Side-chain replacements in an antibody Fv directed at an Azospirillum HPt domain-containing protein

The starting design was an antibody Fv that sat across a mostly helical face of its target, an HPt domain-containing protein from Azospirillum. All structures and binding changes described here were predicted by computation, and none was observed experimentally.

Target sequence: MSEPQADLLDEEQVSLLLEVLTAEDWDASVAGFTDNGRKTVDRLIAQASAGEPHDRTAHTLKGTALNLGAAALGRLAKELEHAPSADVVAQADHLCDLLERSLAALRTCKPIDV

Starting design: VH: EVQLVQSGAEVKKPGASVKVSCKASGYTFTSLFIHWVRQAPGQGLEWIGGIDPKNGKAIYRRKFQGRVTMTADTSTSTVYMELSSLRSEDTAVYYCARTAEMLFAYWGQGTLVTVSS VL: DVQVTQSPSSLSASVGDRVTITCRSSQSHPKVRPDKVLSWYLHKPGKAPQLLIYEVSNRASGVPDRFSGSGSGTDFTLTISSLQPEDFATYYCMQLGLFSFTFGQGTKVEIK

Folding the sequences together gives this model.
Amino acid sequence: MSEPQADLLDEEQVSLLLEVLTAEDWDASVAGFTDNGRKTVDRLIAQASAGEPHDRTAHTLKGTALNLGAAALGRLAKELEHAPSADVVAQADHLCDLLERSLAALRTCKPIDV
Amino acid sequence: EVQLVQSGAEVKKPGASVKVSCKASGYTFTSLFIHWVRQAPGQGLEWIGGIDPKNGKAIYRRKFQGRVTMTADTSTSTVYMELSSLRSEDTAVYYCARTAEMLFAYWGQGTLVTVSS
Amino acid sequence: DVQVTQSPSSLSASVGDRVTITCRSSQSHPKVRPDKVLSWYLHKPGKAPQLLIYEVSNRASGVPDRFSGSGSGTDFTLTISSLQPEDFATYYCMQLGLFSFTFGQGTKVEIK
């Protein structure tokens, strides 16, 4: 079974966004992050695998994840930002899995009573 | 301009070791791995491994694990590849290479290593 | 472990011919997508390899437009639309994996 969704997301940040966004705007934001997040993760892993600097790519992933409330993904991206390439490669499976679980959790979010 | 300049040709007997150098210039030496690729006569290109000059740690293709050692000297912007227990099938041109956008865009001129009795 | 199979191993052609070379990736555990990191190189004896195509279809700087790349998934193709005398060489595809670079076995293009 998957890890609990509460560990994946910043509930306060998600609640704030759901208070100010329409359902359509939320869905568009999640769709945009789905595309950009996958591209950013792919590039991060490829840079590390080739022995190229990956800190800017990890920084971008961190920022976009935290902005949408994907807290677990943001924490991992922060950890990898200044980590050696070997650590990024060792965590490639975990990073891909965490991205997809975070996206799934975001897609299930709905307006909540304030 | 990015340049990779390698040491000269070597002739070795079976069982010996060889150490090839690659001096880098035109970029920040510690910012990128330097990789080694070889081509034996009548054979294709074969990646050997790469080294991170920042921390001196190397990754080797499994085939070469235990026979190859890569080192880096930041004071001279030079990496070295040492291949031990040489056999005749290790006769090849050895290239150092650096990536750009994850592709081998910059290559040394090559070093011929001949292993013969 | 990514495996890359290239075909044919050699071919004979004349100046002006269209040449097609194929490359297939095993892609059993694609942590790094082949369509982002597959590249093609030209190699002549006595010279260093030269990058021709990156990210499947993008020509490297200074590479003539007679060279084109295509493909998706695990199957990739290099096409030379009209061979020139300087194009007789050995061609390699290469794929980046997790801390690995895997070359195809090469295709030697010879004068017919």
């Amino acid at each position: 079974m998957s890890e609990p969704q509460a560990d994946l997301l910043d509930e306060e940040q998600v609640s704030l966004l759901l208070e100010v966004l329409t359902a359509e705007d939320w869905d568009a934001s999640v769709a945009g992050f789905t595309d950009n997040g996958r591209k950013t993760v792919d590039r991060l892993i490829a840079q590390a695998s080739a022995g190229e600097p990956h800190d800017r790519t990890a920084h971008t992933l961190k920022g976009t994840a935290l902005n949408l409330g994907a807290a677990a993904l943001g924490r991992l991206a922060k950890e990898l930002e200044h980590a050696p390439s070997a650590d990024v490669v060792a965590q490639a499976d975990h990073l891909c899995d965490l991205l997809e679980r975070s996206l799934a959790a975001l897609r299930t979010c709905k307006p909540i009573d304030v | 301009e990015v340049q990779l300049v390698q040491s000269g040709a070597e002739v070795k007997k079976p069982g010996a070791s060889v150490k090839v150098s690659c001096k880098a210039s035109g970029y920040t030496f510690t910012s990128l791995f330097i990789h080694w690729v070889r081509q034996a006569p009548g054979q294709g290109l074969e990646w050997i491994g790469g080294i991170d000059p920042k921390n001196g740690k190397a990754i080797y293709r499994r085939k070469f694990q235990g026979r190859v050692t890569m080192t880096a000297d930041t004071s001279t912007s030079t990496v070295y590849m040492e291949l031990s227990s040489l056999r005749s099938e290790d006769t090849a041109v050895y290239y150092c290479a650096r990536t750009a956008e994850m592709l081998f865009a910059y290559w040394g001129q090559g070093t011929l290593v001949t292993v013969s009795s | 472990d990514v495996q890359v199979t290239q075909s044919p191993s050699s071919l004979s052609a004349s100046v002006g011919d269209r040449v097609t070379i194929t490359c297939r990736s095993s892609q059993s555990h694609p942590k790094v997508r082949p369509d982002k990191v597959l590249s093609w190189y030209l190699h002549k004896p006595g010279k260093a390899p030269q990058l021709l195509i990156y990210e499947v279809s993008n020509r490297a700087s200074g590479v003539p437009d007679r060279f084109s790349g295509s493909g998706s998934g695990t199957d990739f193709t290099l096409t030379i639309s009209s061979l020139q005398p300087e194009d007789f060489a050995t061609y390699y595809c290469m794929q980046l994996g997790l801390f690995s670079f895997t070359f195809g076995q090469g295709t030697k293009v010879e004068i017919k």

Binder residues carry the prefix HC (heavy chain) or LC (light chain), and unprefixed residues belong to the target. Numbering runs sequentially along each chain and follows no antibody scheme.

The heavy chain covered the target loop from G51 to P53, while HC E101 formed a salt bridge with R43. The light chain laid hydrophobic CDR-L3 side chains against A46, S49, A50, S85, A86 and V89, and its CDR-L1 paired basic residues with D42 and D93. Each candidate was compared with the template, the best design up to that point.

(1) LC K31R replaced a CDR-L1 lysine that lay against D93 and formed a salt bridge with it. Its predicted effect was to reduce binding, and the template was kept. The arginine retained the salt bridge but rested on C96 instead. Its broader charged group may have fitted less well, although the contacts gave no clear cause.

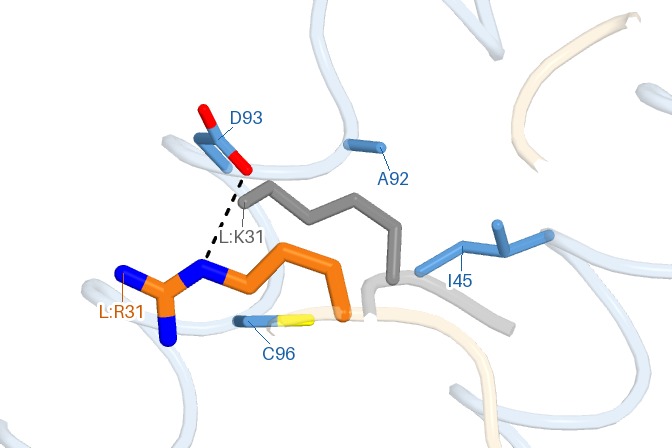
LC K31R is shown near I45, A92, D93 and C96, with the old side chain gray, the new one orange and target residues blue. Throughout, dashed lines are the polar contacts of just the one model drawn; only those that persist from model to model count as bonds in the text.

(2) LC F101M exchanged a CDR-L3 ring that rested on A50 for a flexible chain. Predicted affinity was severely compromised, and the replacement was dropped. The complex could not be modelled with confidence, so any need for a rigid ring over A50 remained an inference.

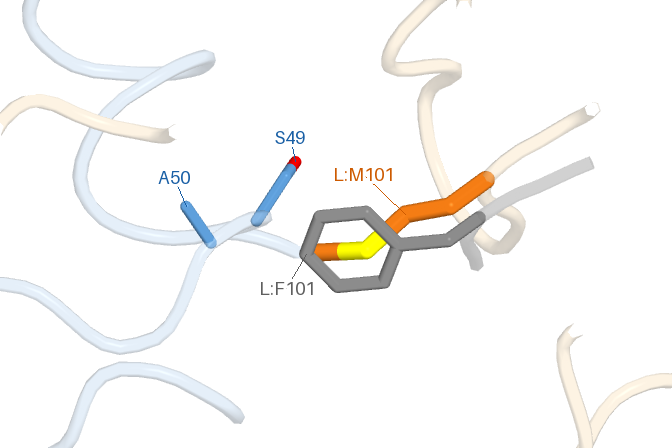
LC F101M is shown with target S49 and A50.

(3) LC P34L altered a CDR-L1 proline that had no stable contact with the target. With this candidate, binding was expected to rise greatly, and it became the template. The leucine packed against I45 and A46. Elsewhere, LC V32 reached A92, LC K31 formed a salt bridge with D97, and the HC A100 backbone hydrogen-bonded to E52. Leucine probably covered a hydrophobic patch on the helix, and removing proline may also have let the loop settle.

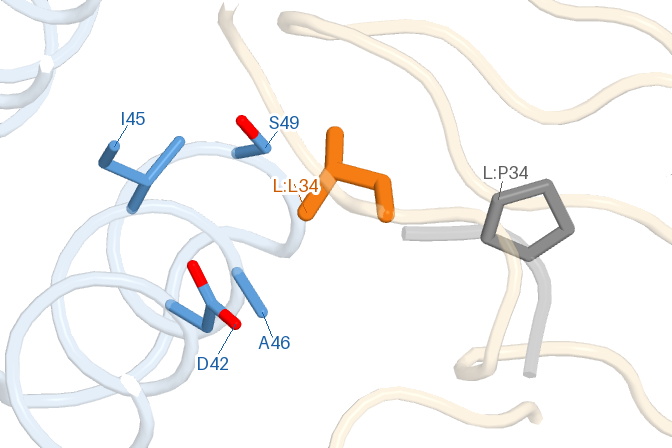
LC P34L is shown with target D42, I45, A46 and S49, the old binder superimposed on the new pose.

(4) LC F99W + LC F101V changed two CDR-L3 rings, the first touching S49, S85, A86 and V89 and the second A50. What the pair did in the model was weaken binding, and neither was retained. Tryptophan kept those contacts except S49, whereas valine made no lasting contact. Uncovering A50 was a plausible cause, in line with candidate 2, but the two effects could not be separated.

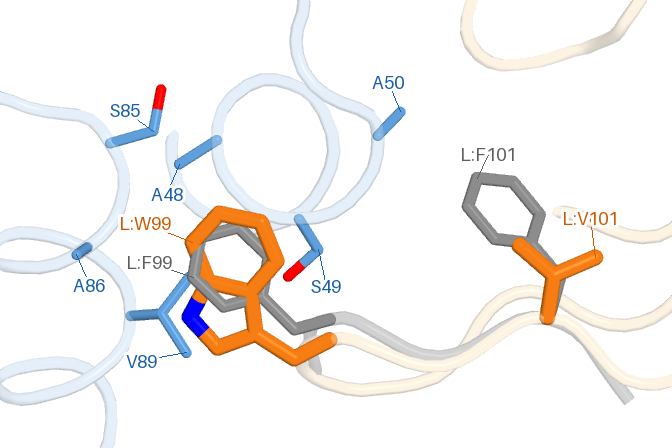
LC F99W + LC F101V is shown with target S49, A50, S85, A86 and V89.

(5) HC L32Y placed an aromatic ring where a CDR-H1 leucine lay against E52 and P53. Computed affinity improved, and the replacement was carried forward. Tyrosine touched the same residues, while HC T99 gained packing on A50 and a hydrogen bond to its backbone, and LC L34 lost contact with I45. The flat ring probably suited the proline surface better.

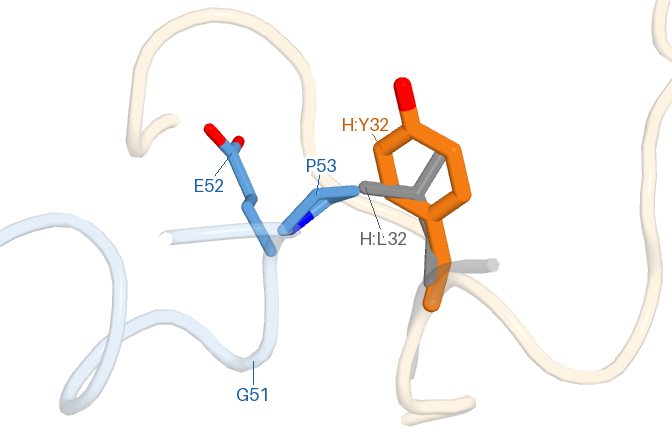
HC L32Y is shown with target G51, E52 and P53.

(6) HC F33Q + LC V32M replaced a CDR-H1 phenylalanine that covered G51 and S85 and a CDR-L1 valine that met I45 and A92. Binding was expected to fall far below that of the template, which was kept. Glutamine preserved the backbone hydrogen bond and packing with G51 but lost S85. Methionine added C96, as did LC K31, and LC H29 hydrogen-bonded to D93. Loss of the ring may have outweighed these gains, though this candidate did not isolate it.

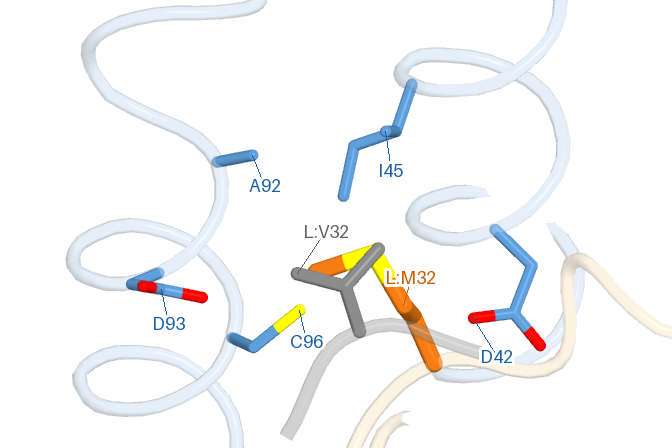
LC V32M is shown with target I45, A92, D93 and C96.

(7) HC T99F removed a CDR-H3 threonine that hydrogen-bonded to E52 and the backbone of A50. Its modelled effect was to reduce binding, and it was set aside. Phenylalanine touched both residues but bonded to neither. HC A100 also lost its bond to E52 and HC M102 its contact with A50, suggesting that a bulky apolar group disturbed this polar network.

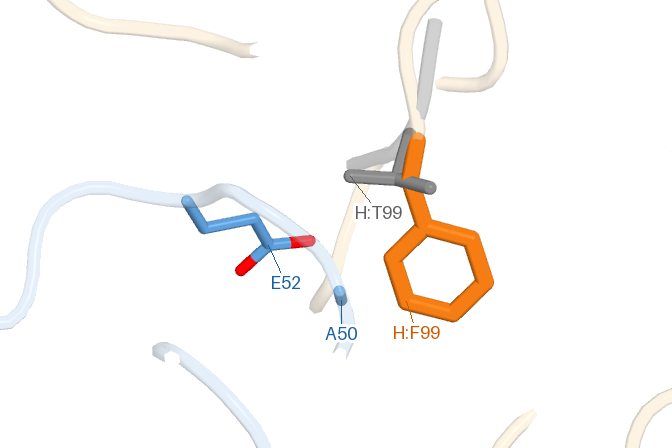
HC T99F is shown with target A50 and E52.

(8) LC R33K shortened a CDR-L1 arginine that lay along R38 and D42 and formed a salt bridge with the latter. Predicted affinity was essentially unaltered, so the template stood. Lysine only grazed D42, while LC K31 gained packing on C96 and D97. Either the salt bridge contributed little or small shifts elsewhere offset its loss.

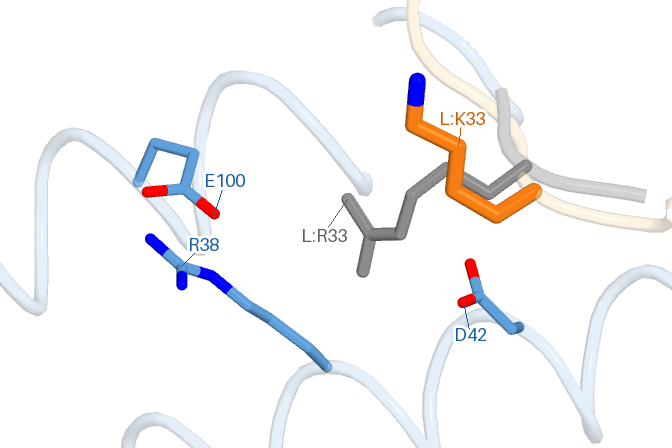
LC R33K is shown with target R38, D42 and E100.

(9) LC F99M replaced the ring that spanned S49, S85, A86 and V89. Binding was expected to stay about level with the template, and the candidate was not adopted. Methionine touched only A86 and V89, which suggested that covering these apolar residues was sufficient.

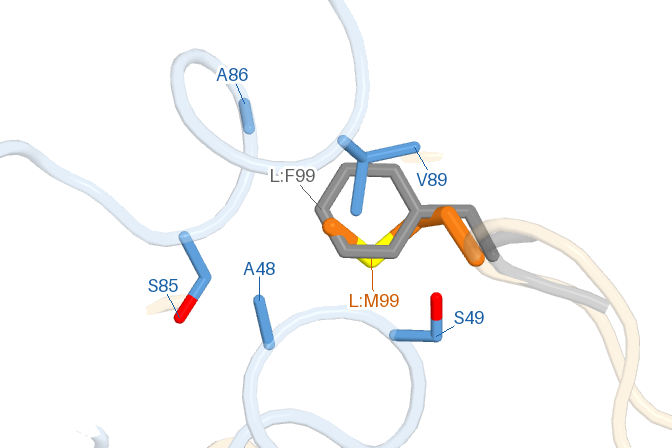
LC F99M is shown with target S49, S85, A86 and V89.

(10) LC H29N put an amide in place of a CDR-L1 histidine resting on D93. In the model this left binding much as it was, and the template was unchanged. Asparagine hydrogen-bonded to D93, but LC K31 lost its salt bridge with D97, so gain and loss may have cancelled.

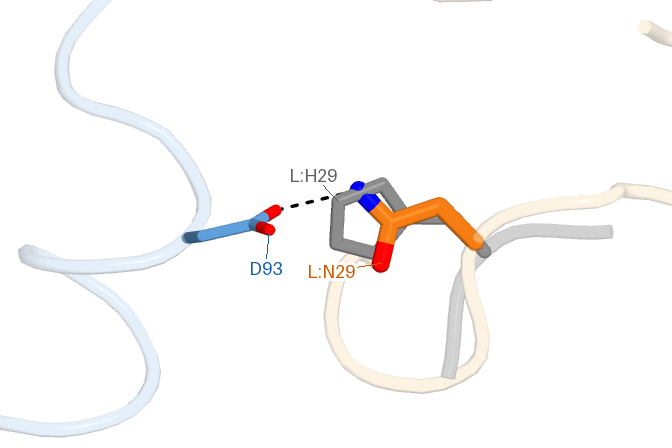
LC H29N is shown with target D93.

(11) HC S31F enlarged a CDR-H1 serine that only brushed G51, E52 and P53. Computed affinity stayed in the same class, and serine was retained. The ring made equally marginal contact, as might be expected at the rim of an interface, where extra bulk need not be buried.

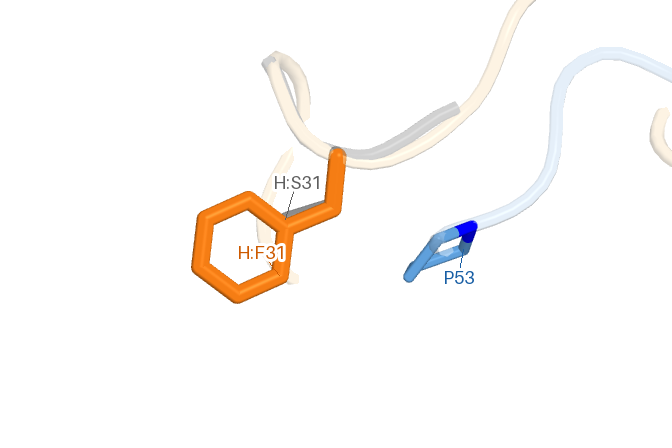
HC S31F is shown with target P53.

(12) LC L96K introduced a charge where a CDR-L3 leucine sat on A46, S49 and A50. Binding was expected to drop sharply relative to the template, and the candidate was discarded. Lysine hydrogen-bonded to the side chain and backbone of S49 but left A46, and HC T99 lost its hold on A50. The new bonds probably could not repay the cost of burying a charge on this largely apolar surface.

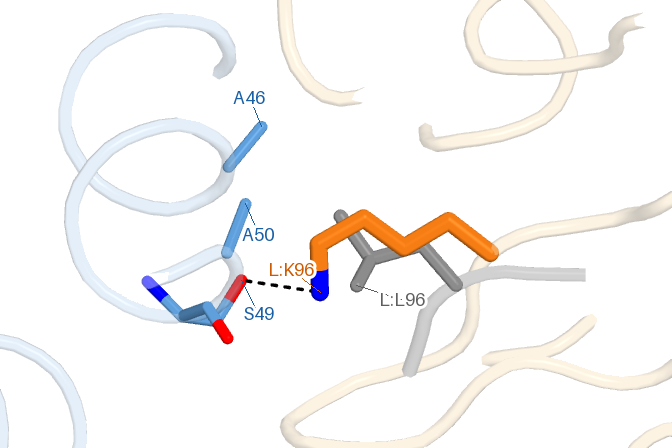
LC L96K is shown with target A46, S49 and A50.

(13) LC R33A truncated the arginine that met R38 and paired with D42. The predicted effect on binding was negligible, and the template stood. Alanine bonded to D42 through its backbone, and LC V32 moved onto D42, while contacts with A50, V89 and A92 were lost elsewhere. Together with candidate 8, this suggested that the salt bridge was dispensable.

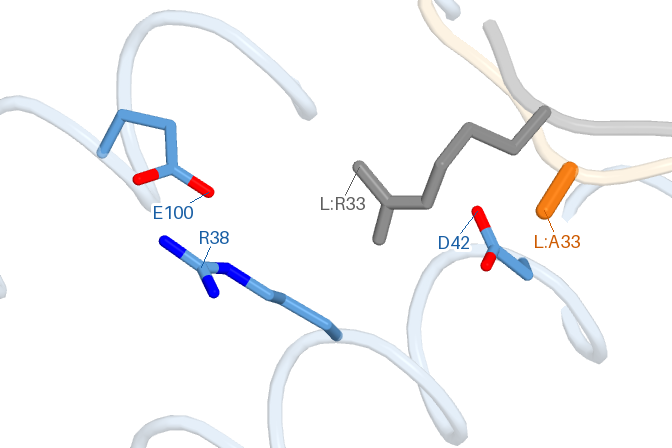
LC R33A is shown with target R38, D42 and E100.

(14) HC F33S removed the ring over G51 and S85, with no accompanying replacement. Modelled affinity was heavily compromised, and phenylalanine was kept. Serine maintained the backbone hydrogen bond and packing with G51 but, like glutamine in candidate 6, did not reach S85. The ring therefore seemed important for spanning the loop and the neighbouring helix.

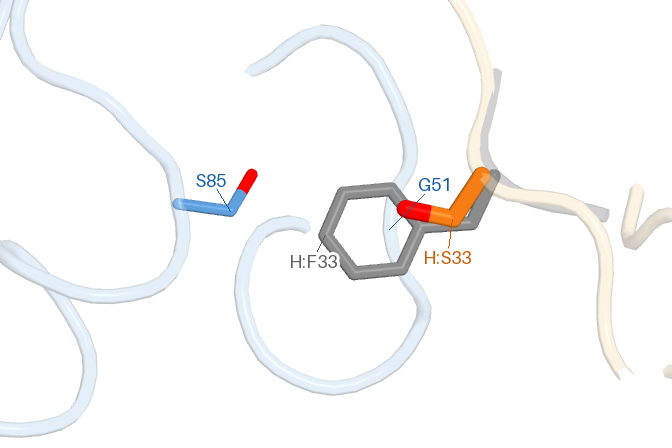
HC F33S is shown with target G51 and S85.

(15) LC K31V replaced the lysine that now formed a salt bridge with D97. Binding was expected to remain close to that of the template, which was retained. Valine lay against D93 and C96, and LC H29 hydrogen-bonded to D93, perhaps compensating for the lost charge. As with arginine in candidate 1, positive charge alone did not account for the outcome here.

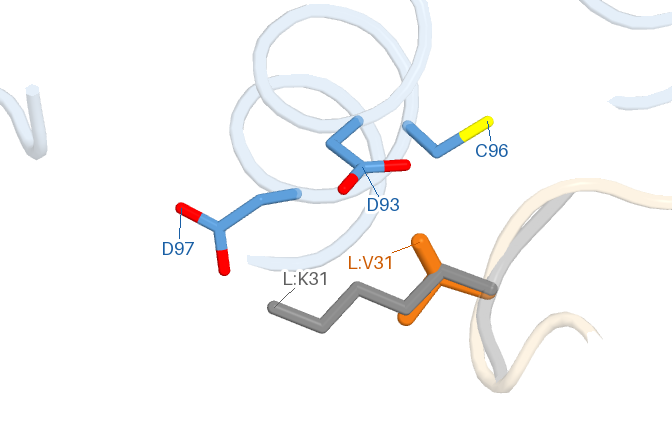
LC K31V is shown with target D93, C96 and D97.

(16) HC L103A + LC F99M trimmed a CDR-H3 leucine that scarcely met E52 and replaced the ring on S49, S85, A86 and V89. What the pair did was boost predicted binding, and both were carried forward. Alanine remained marginal to E52, while methionine covered S85, A86 and V89 and bonded to S49 through its backbone. HC M102 gained packing on E52 and LC K31 on D97, although HC T99 withdrew from A50. Because LC F99M alone had been neutral, the gain appeared to require HC L103A, by itself or in combination, perhaps because it gave CDR-H3 room to settle.

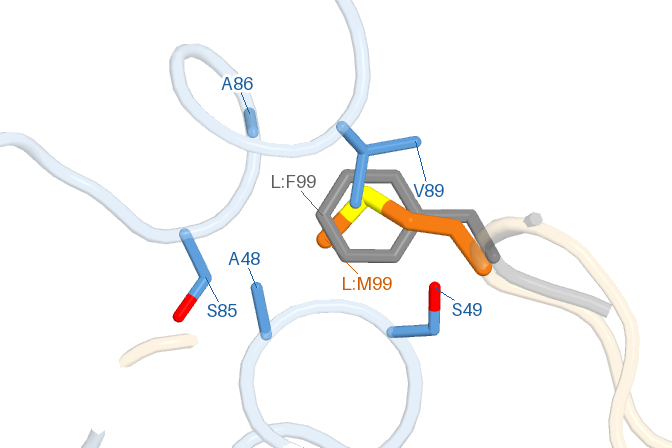
LC F99M is shown with target A48, S49, S85, A86 and V89.

The best design overall was candidate 16, which carried HC L32Y + HC L103A + LC P34L + LC F99M. Its interface was modelled with confidence, and it was predicted to bind far better than the start.

Final design: VH: EVQLVQSGAEVKKPGASVKVSCKASGYTFTSYFIHWVRQAPGQGLEWIGGIDPKNGKAIYRRKFQGRVTMTADTSTSTVYMELSSLRSEDTAVYYCARTAEMAFAYWGQGTLVTVSS VL: DVQVTQSPSSLSASVGDRVTITCRSSQSHPKVRLDKVLSWYLHKPGKAPQLLIYEVSNRASGVPDRFSGSGSGTDFTLTISSLQPEDFATYYCMQLGLMSFTFGQGTKVEIK

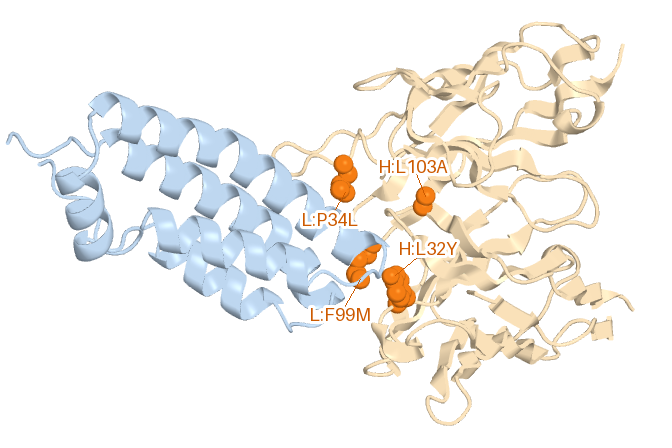
The final complex is shown with the target pale blue, the binder pale orange and the side chains that differ from the start as orange spheres.

Taken together, the predictions favored hydrophobic cover of the target helix from I45 to A50, with leucine at LC 34 and LC 96 and phenylalanine at LC 101. Over the adjoining loop they favored tyrosine at HC 32, phenylalanine at HC 33 reaching to S85, and a small hydrogen-bonding threonine at HC 99, which engaged E52 alongside the CDR-H3 backbone. Alanine at HC 103 was favored when paired with methionine at LC 99. HC 31, LC 29 and LC 33 tolerated the replacements tried, and LC 31 accepted valine, although arginine had fared worse in the starting design. The predictions argued against a charge at LC 96, a bulky ring at HC 99, and removal of the ring at HC 33 or, with less structural certainty, at LC 101.